# Nanobody variants against an SH3b domain-containing protein

The modelled binding surface is a patch of strands and neighbouring loops, together with part of the N-terminal segment, on an SH3b domain-containing protein from Paracoccaceae. The binder is a nanobody (VHH). Structures and binding changes alike are computed, not measured, and reflect how a model judges each variant's interface.

Target sequence: MFRNLLIAATLTLLPAAASASEAWTTGGVNFRSGPSTHYAVITTLPRCAVIDTHEWQDGWVRASWQGRYGWLSGRYVSDSNAHCNAGYRPAASGGHSGYSRGY

Starting binder: EVQLVESGGGVVQPGGSLRLSCAASGFDFEDSFISWVRQAPGKGPEWVSSIAGGGGFKLYADSVKGRFTISRDNSKNTLYLQMNSLRPEDTALYYCARDVFPLGGGRLRVGRAHSSQGTLVTVSS

A model of the two together, with the target as the first chain:
């Protein structure tokens, strides 16, 4: 077995099988012009907003929402809408992470 | 500084299971988008799976979907990959990596290099 492992420290563009997917916000979250809190807030998405995710950077996701593109903190993005159903109850009081002030 | 230390690799027979771990330090693990990448002998790196900082958004390469499960425990700064129904083509050195992002259309963004050893998984009869 020959070792090409040392090349793994070299930064390259890698092919991958990734697809955009529908997602839901888990709380109110700022929709920003870039992938950090240093970028301008375009608008604030409500909890359970439906988005299409496109790419990820630095823990943020570039998404489209209602025909507009922007960035959200990945902390507040779920690939499930279970939290959006009537009668949903977190196991504990869970409400603290449901508001993303500053993100 | 930033450290990512993989463990849990080994030799298993086809159809077997392994659970990989990645211990992280030196950065804000809870907010990080973290990925598993693998490199088979003589091949380039292949993205396997990713998980968002909140743990609610997970992505898988088609070749592993339904067989592998990514998870994280933010209280332990640890990333996991549960690998079931292993096949000989899963034989590779597995790395966890920060700043590896799927771009769609089979492309990845690879950010800053990470110095790590990886953990070797060998699937053979």
């Amino acid at each position: 077995m020959f070792r090409n492992l040392l090349i793994a420290a070299t930064l390259t563009l890698l092919p991958a099988a990734a697809s955009a997917s529908e997602a839901w916000t888990t709380g109110g979250v700022n929709f920003r012009s870039g992938p950090s809190t240093h970028y301008a807030v375009i608008t604030t998405l409500p909890r359970c907003a439906v988005i299409d995710t496109h790419e990820w950077q630095d823990g943020w996701v570039r998404a489209s929402w209602q025909g507009r593109y922007g960035w959200l903190s990945g902390r507040y993005v779920s690939d499930s809408n279970a939290h959006c159903n009537a009668g949903y109850r977190p196991a504990a009081s869970g409400g603290h992470s449901g508001y993303s002030r500053g993100y | 500084e930033v450290q990512l230390v993989e463990s849990g690799g080994g030799v298993v027979q086809p159809g077997g299971s392994l659970r990989l771990s990645c211990a992280a330090s030196g950065f804000d693990f809870e907010d990080s988008f973290i990925s598993w990448v693998r490199q088979a002998p003589g091949k380039g790196p292949e993205w396997v799976s990713s998980i968002a900082g909140g743990g609610g958004f997970k992505l898988y390469a088609d070749s592993v979907k339904g067989r592998f499960t990514i998870s994280r425990d933010n209280s332990k700064n640890t990333l996991y990959l549960q690998m079931n129904s292993l096949r000989p083509e899963d034989t590779a050195l597995y790395y966890c990596a920060r700043d590896v992002f799927p771009l769609g259309g089979g492309r990845l963004r690879v950010g800053r290099a990470h110095s790590s050893q990886g953990t070797l998984v060998t699937v053979s009869s």

Numbering is sequential along each chain and follows no antibody scheme. Residues belong to the binder unless marked as the target's. Each trial edits the incumbent, the best design so far.

## CDR2 and the surrounding loops

Trial 1 makes the CDR2 edit G56D, and the binder is predicted to bind far more tightly. The starting design has no reliable pose, whereas D56 rests against target S78 and forms a backbone-to-backbone hydrogen bond with target D79. The edit shortens a run of four glycines, so it plausibly steadies a flexible loop while adding contact surface. G56D is carried forward.

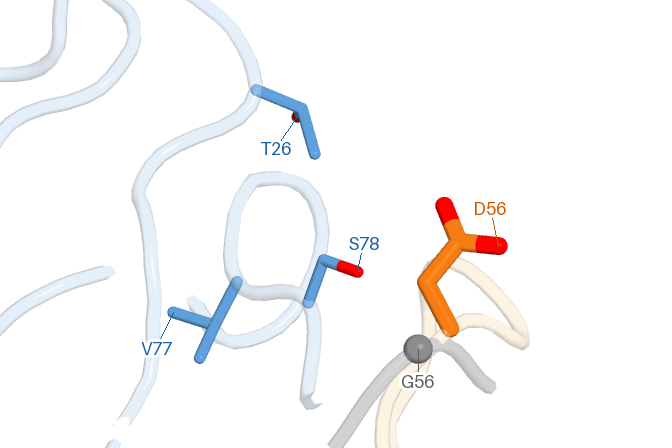
G56D beside target T26, V77 and S78, with the old side chain gray, the new one orange and target residues blue. Dashes in these pictures mark polar contacts in a single prediction; the description keeps to bonds found in a majority of the models.

According to the prediction, G54N in trial 2 makes the binder far worse at holding the target. In the incumbent, the backbone of G54 hydrogen-bonds to that of target G74; with asparagine, the binder cannot be placed with confidence. This close approach may need glycine's small size or its unusual backbone angles. G54 stays.

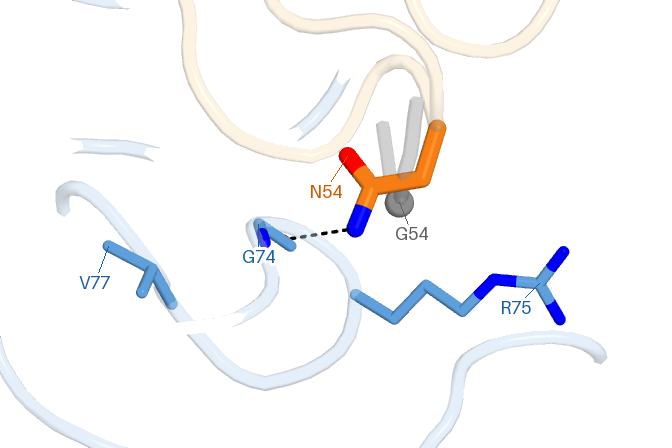
G54N beside target G74, R75 and V77.

In trial 3, the modelled interaction of the F33M/A52T/F101L variant loses much of the incumbent's strength. The original residues, one from each CDR, all lie against target W56, and A52 also meets target G74. The variant has no dependable pose. Losing two aromatic rings around a tryptophan is a likely cause, although the edits cannot be judged separately. None is kept.

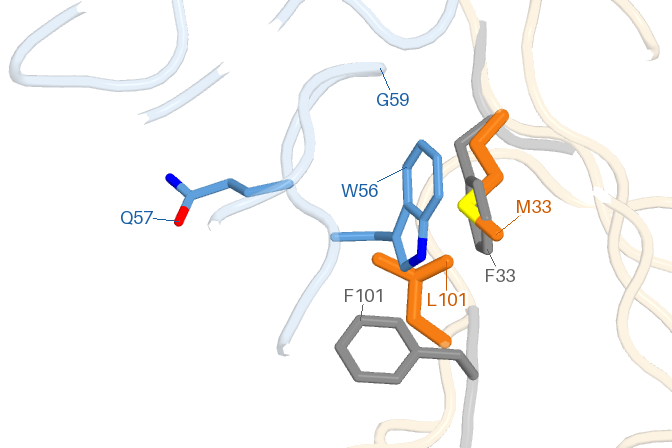
F101L and F33M laid onto the incumbent's pose, with target W56, Q57 and G59.

The G53H/F101M/R109L mutant of trial 4 should bind far less avidly than the incumbent. Before the edits, G53 grazes target G74 and R75, while in CDR3 F101 contacts target W56 and R109 hydrogen-bonds to target Q57. Afterwards no convincing pose emerges. Crowding in CDR2, the missing ring and the lost hydrogen-bond donor could each contribute, and the set is dropped.

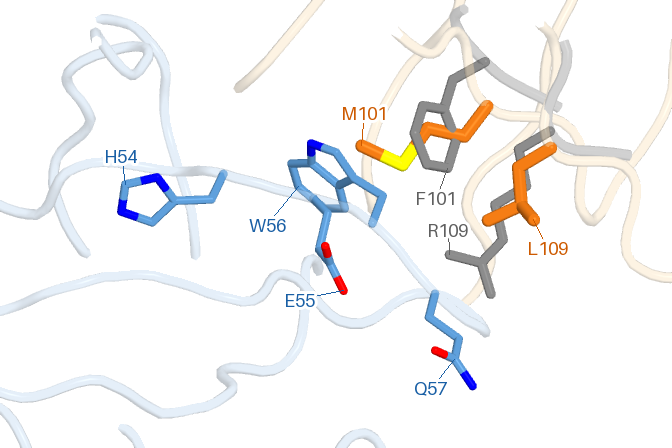
R109L and F101M laid onto the incumbent's pose, with target H54, E55, W56 and Q57.

## CDR3 and the charged edges of the site

Trial 5 carries R112K, late in CDR3, and outperforms the incumbent in predicted binding. R112 only brushes target D58, while K112 forms a salt bridge with it. Both side chains are positive, so the difference probably lies in how the slimmer lysine fits. The incumbent now carries G56D/R112K.

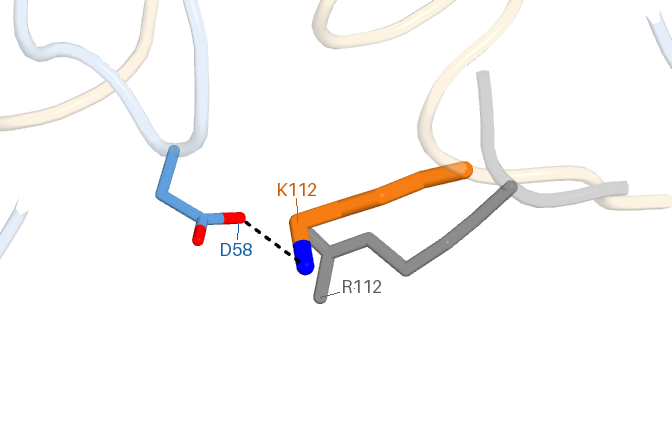
R112K beside target D58.

For E30V/G53S/K112W in trial 6, the computed result is far poorer binding. In the incumbent, E30 of CDR1 lies along target R75 and pairs with its charge, G53 sits close to target G74 and R75, and K112 pairs with target D58. The variant cannot be reliably positioned. It removes two salt-bridging groups and adds bulk to the glycine loop, so no single edit takes the blame. The incumbent stands.

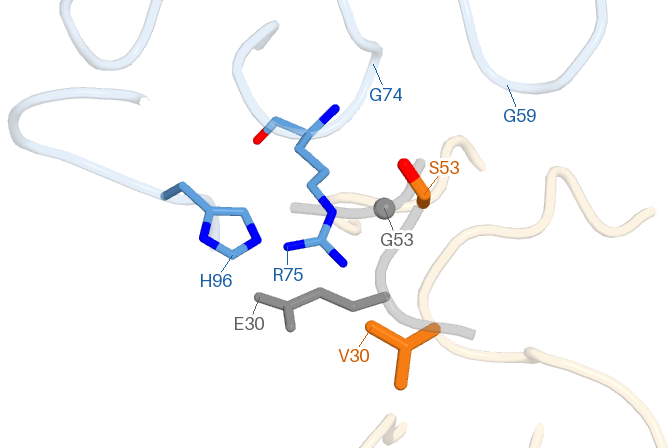
G53S and E30V with target G59, G74, R75 and H96.

With the CDR3 edit L103V in trial 7, the binder is expected to bind about as tightly as the incumbent. L103 makes marginal contact with target L14, and V103 has no lasting partner. A salt bridge appears between R109 and target E55 without a net benefit. Position 103 seems peripheral, and leucine is retained.

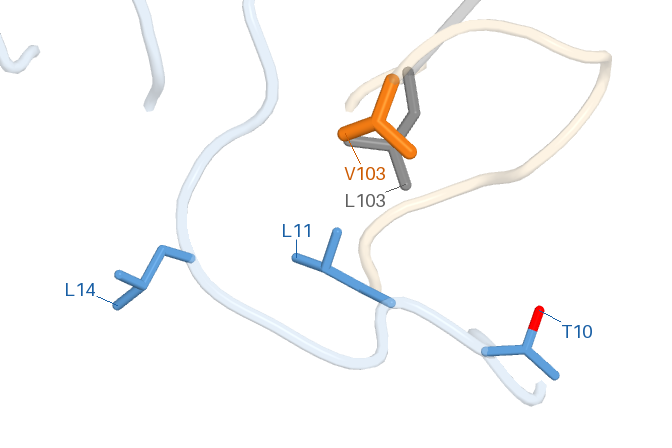
L103V with target T10, L11 and L14.

In trial 8, the prediction is that F101V makes the binder worse at holding the target. F101 lies against target E55 and W56, whereas valine scarcely reaches the tryptophan, and the pose shifts. This single edit suggests that a short, branched side chain cannot replace the reach and flat face of the ring. F101 stays.

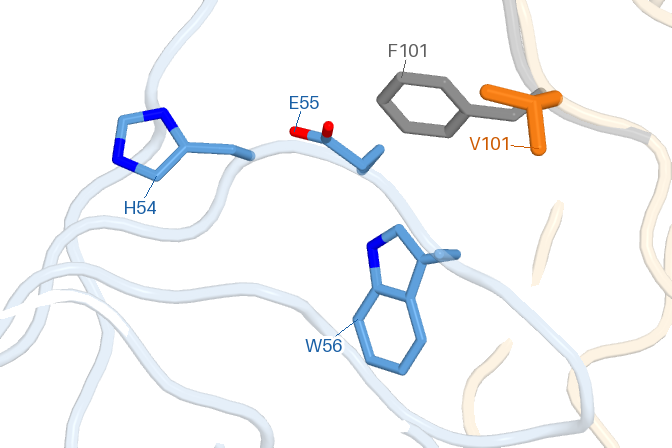
F101V with target H54, E55 and W56.

## The glycine loop and the target's strands

In trial 9, the predicted interaction of A52I/G54P/D56G is far weaker than the incumbent's. I52 still meets target W56 and G74. P54, which has no backbone NH, lies against target R75 and H96 in place of the bond to target G74, and G56 only skims target D79.

In the shifted pose, F33 moves from target W56 to target G59, and E30 loses target R75. New contacts from G55 and F57 to target S78 apparently do not compensate. All three edits are discarded.

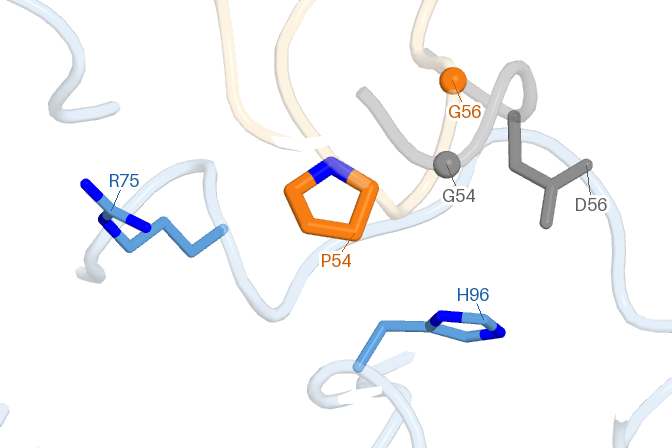
D56G and G54P with target R75 and H96, the old binder laid onto the new pose.

The S32L/G54A/L103W mutant of trial 10 is expected to bind much less avidly than the incumbent. S32 and L103 originally make only light contact, with target G59 and L14 respectively, while G54 bonds to target G74. No trustworthy pose remains. The result fits a need for glycine at position 54, but all three side chains grow, and any could interfere. None is kept.

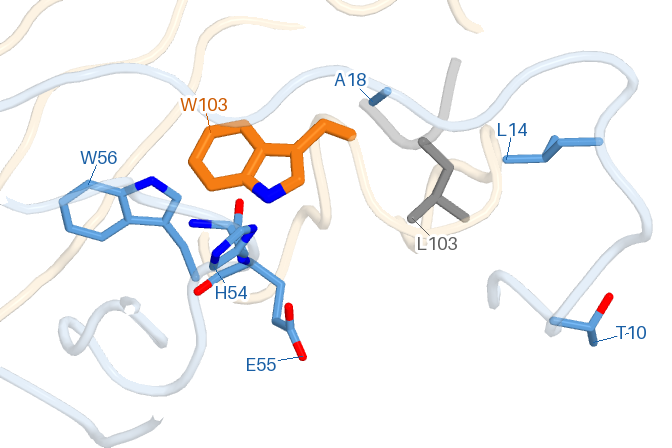
L103W laid onto the incumbent's pose, with target T10, L14, A18, H54, E55 and W56.

Trial 11 carries F57Y in CDR2 and falls far short of the incumbent in modelled binding. Both rings sit against target A23, T53, W56, V77 and D79. Tyrosine adds a hydrogen bond to target T53, and R107 gains contact with target T10, so the contacts do not explain the loss. One possibility is that a hydroxyl is costly to bury in this largely nonpolar patch. F57 stays.

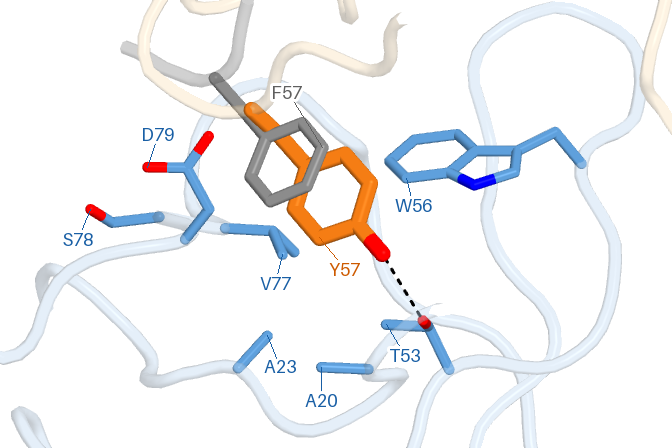
F57Y with target A20, A23, T53, W56, V77, S78 and D79.

## The CDR1 and CDR3 flanks

For K112I in trial 12, predicted binding is essentially unaffected. Isoleucine gives up the salt bridge to target D58 and finds no steady partner. The pose shifts, D99 loses its hydrogen bond to the backbone of target D58, and F101 leaves target E55. These losses leave the neutral outcome unexplained, and they caution against crediting the salt bridge alone for the gain from R112K. Lysine is retained.

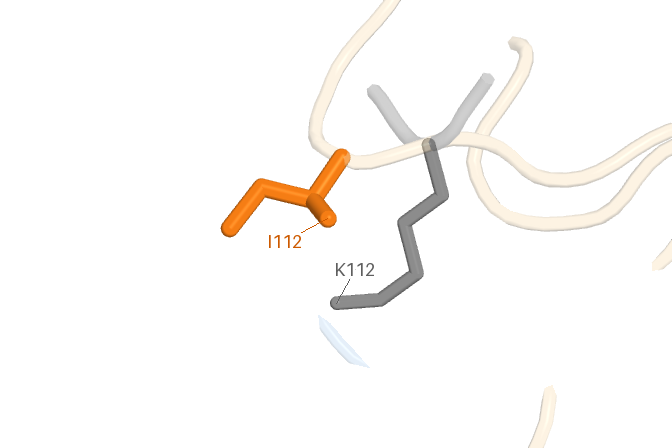
K112I with the old binder laid onto the new pose and no target residue near enough to draw.

With the CDR1 edit D31L in trial 13, the binder is predicted to bind far more loosely. D31 forms a salt bridge with target R75; leucine instead leans on target R75 and Y103. The pose moves, and G54 loses its bond to target G74. Nonpolar contact appears to be a poor substitute for charge pairing here, and D31 stays.

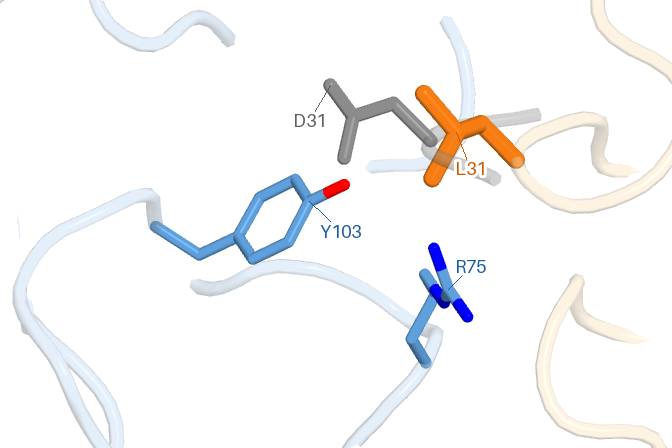
D31L beside target R75 and Y103.

According to the model, L108R in trial 14 leaves the binder worse at holding the target. Neither residue at this CDR3 position makes sustained contact with the target, so direct contacts offer no explanation. The pose does shift, which may reflect a change in loop shape. The edit is dropped.

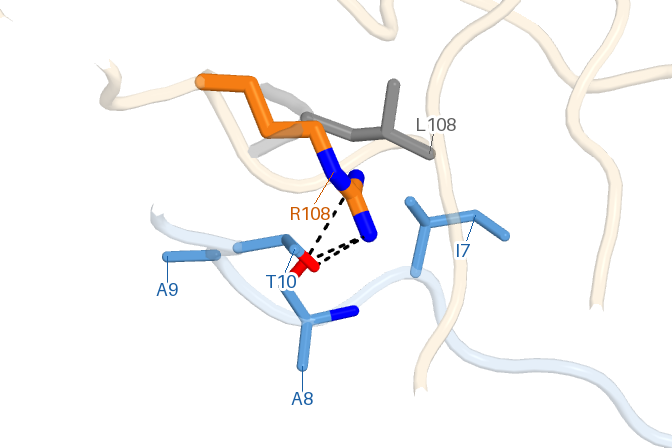
L108R with target I7, A8, A9 and T10.

## Around target G74 to D79

Trial 15 repeats G54N, now alongside K112, and the computed interaction loses much of its strength. As before, a pose with a backbone bond between G54 and target G74 gives way to an uncertain placement. The lysine in CDR3 does not rescue this CDR2 edit, and glycine stays.

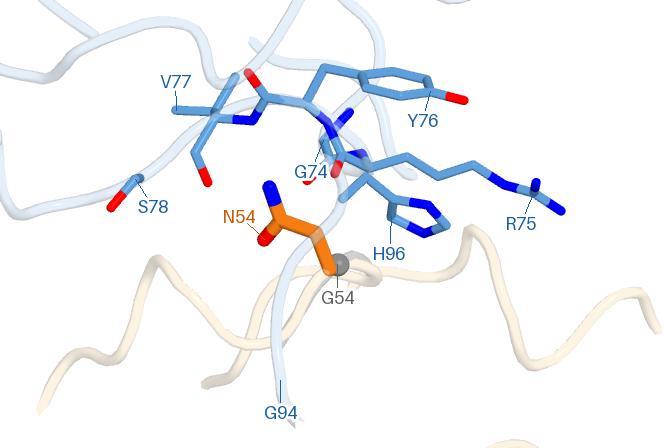
G54N laid onto the incumbent's pose, with target G74 to S78, G94 and H96.

The D56G mutant of trial 16 should bind far less avidly than the incumbent. Glycine keeps the backbone bond to target D79 but loses the contact with target S78. As the pose shifts, D31 gains packing against target R75, while both A52 and G54 lose their contacts with target G74. This suggests that the aspartate helps align the whole loop. D56 is retained.

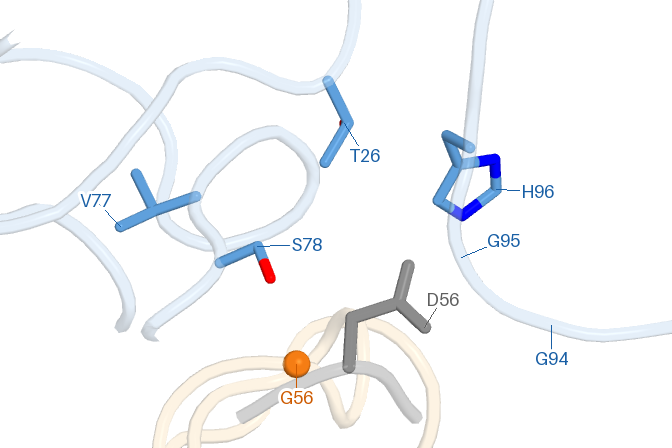
D56G with target T26, V77, S78, G94, G95 and H96.

Trial 17 carries F57Y/V110F/H114I and greatly underperforms the incumbent in predicted binding. Y57 again keeps the ring's contacts and hydrogen-bonds to target T53. In CDR3, F110 loses valine's contact with target A9, and I114 loses histidine's faint contact with target L6. F57Y alone produces a large loss in trial 11, so the effect of the other two edits is unclear. None is kept.

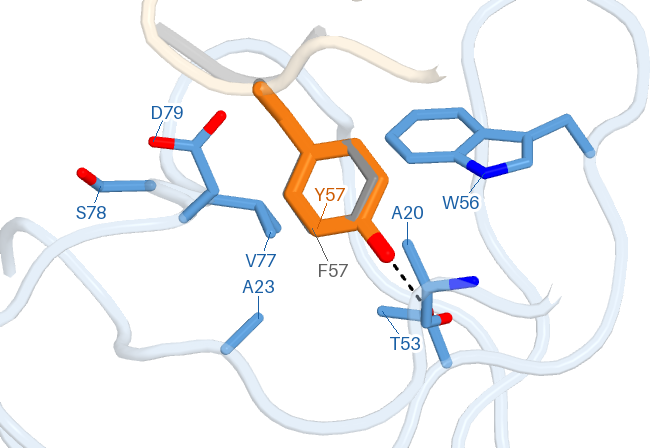
F57Y among target A20, A23, T53, W56, V77, S78 and D79.

For D28E/E30S/R107L in trial 18, the predicted outcome is improved binding. In CDR1, D28 has no stable contact, but the longer E28 forms a salt bridge with target R75. S30 hydrogen-bonds to that arginine, replacing the packing and salt bridge of E30. In CDR3, R107 rests on target L14, whereas L107 has no steady partner. The rearrangement around target R75 may account for the gain, but no variant isolates it. All three edits are carried forward.

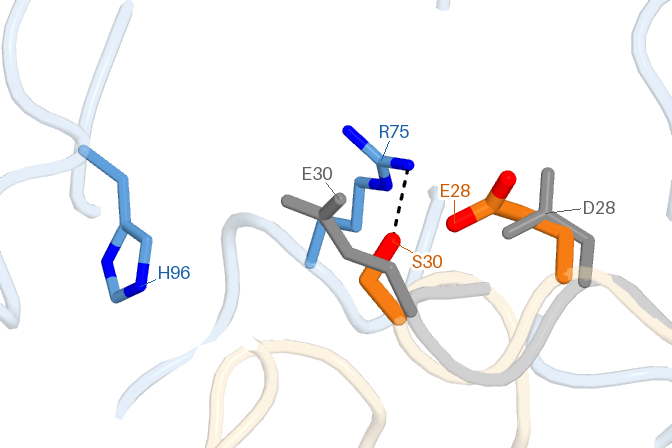
E30S and D28E beside target R75 and H96.

## The whole interface

The best design is D28E/E30S/G56D/R107L/R112K. It has a confidently modelled interface and is predicted to bind far better than the starting design.

Final binder: EVQLVESGGGVVQPGGSLRLSCAASGFEFSDSFISWVRQAPGKGPEWVSSIAGGGDFKLYADSVKGRFTISRDNSKNTLYLQMNSLRPEDTALYYCARDVFPLGGGLLRVGKAHSSQGTLVTVSS

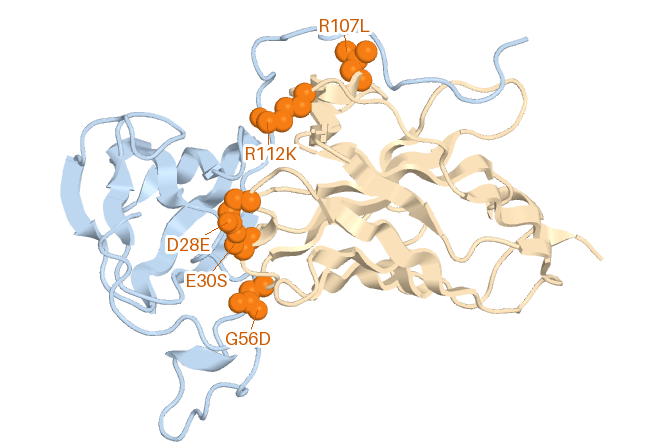
The final complex, with the target pale blue, the binder pale orange and side chains that differ from the start as orange spheres.

The predictions favor a binder whose CDR2 backbone lies close against target G74 and D79, with glycine at position 54 and aspartate at 56. They also favor nonpolar packing around target W56, supplied by F33, A52, F57 and F101; single edits support phenylalanine over tyrosine at 57 and over valine at 101. Target R75 is best met by acidic and polar CDR1 side chains, namely D31 together with E28 and S30. Near target D58, lysine at 112 is preferred to arginine, although isoleucine does about as well without a salt bridge.

The predictions argue against adding a side chain at 54, leaving glycine at 56, adding a hydroxyl to the ring at 57, shrinking 101, exchanging the charge at 31 for leucine, or placing arginine at 108.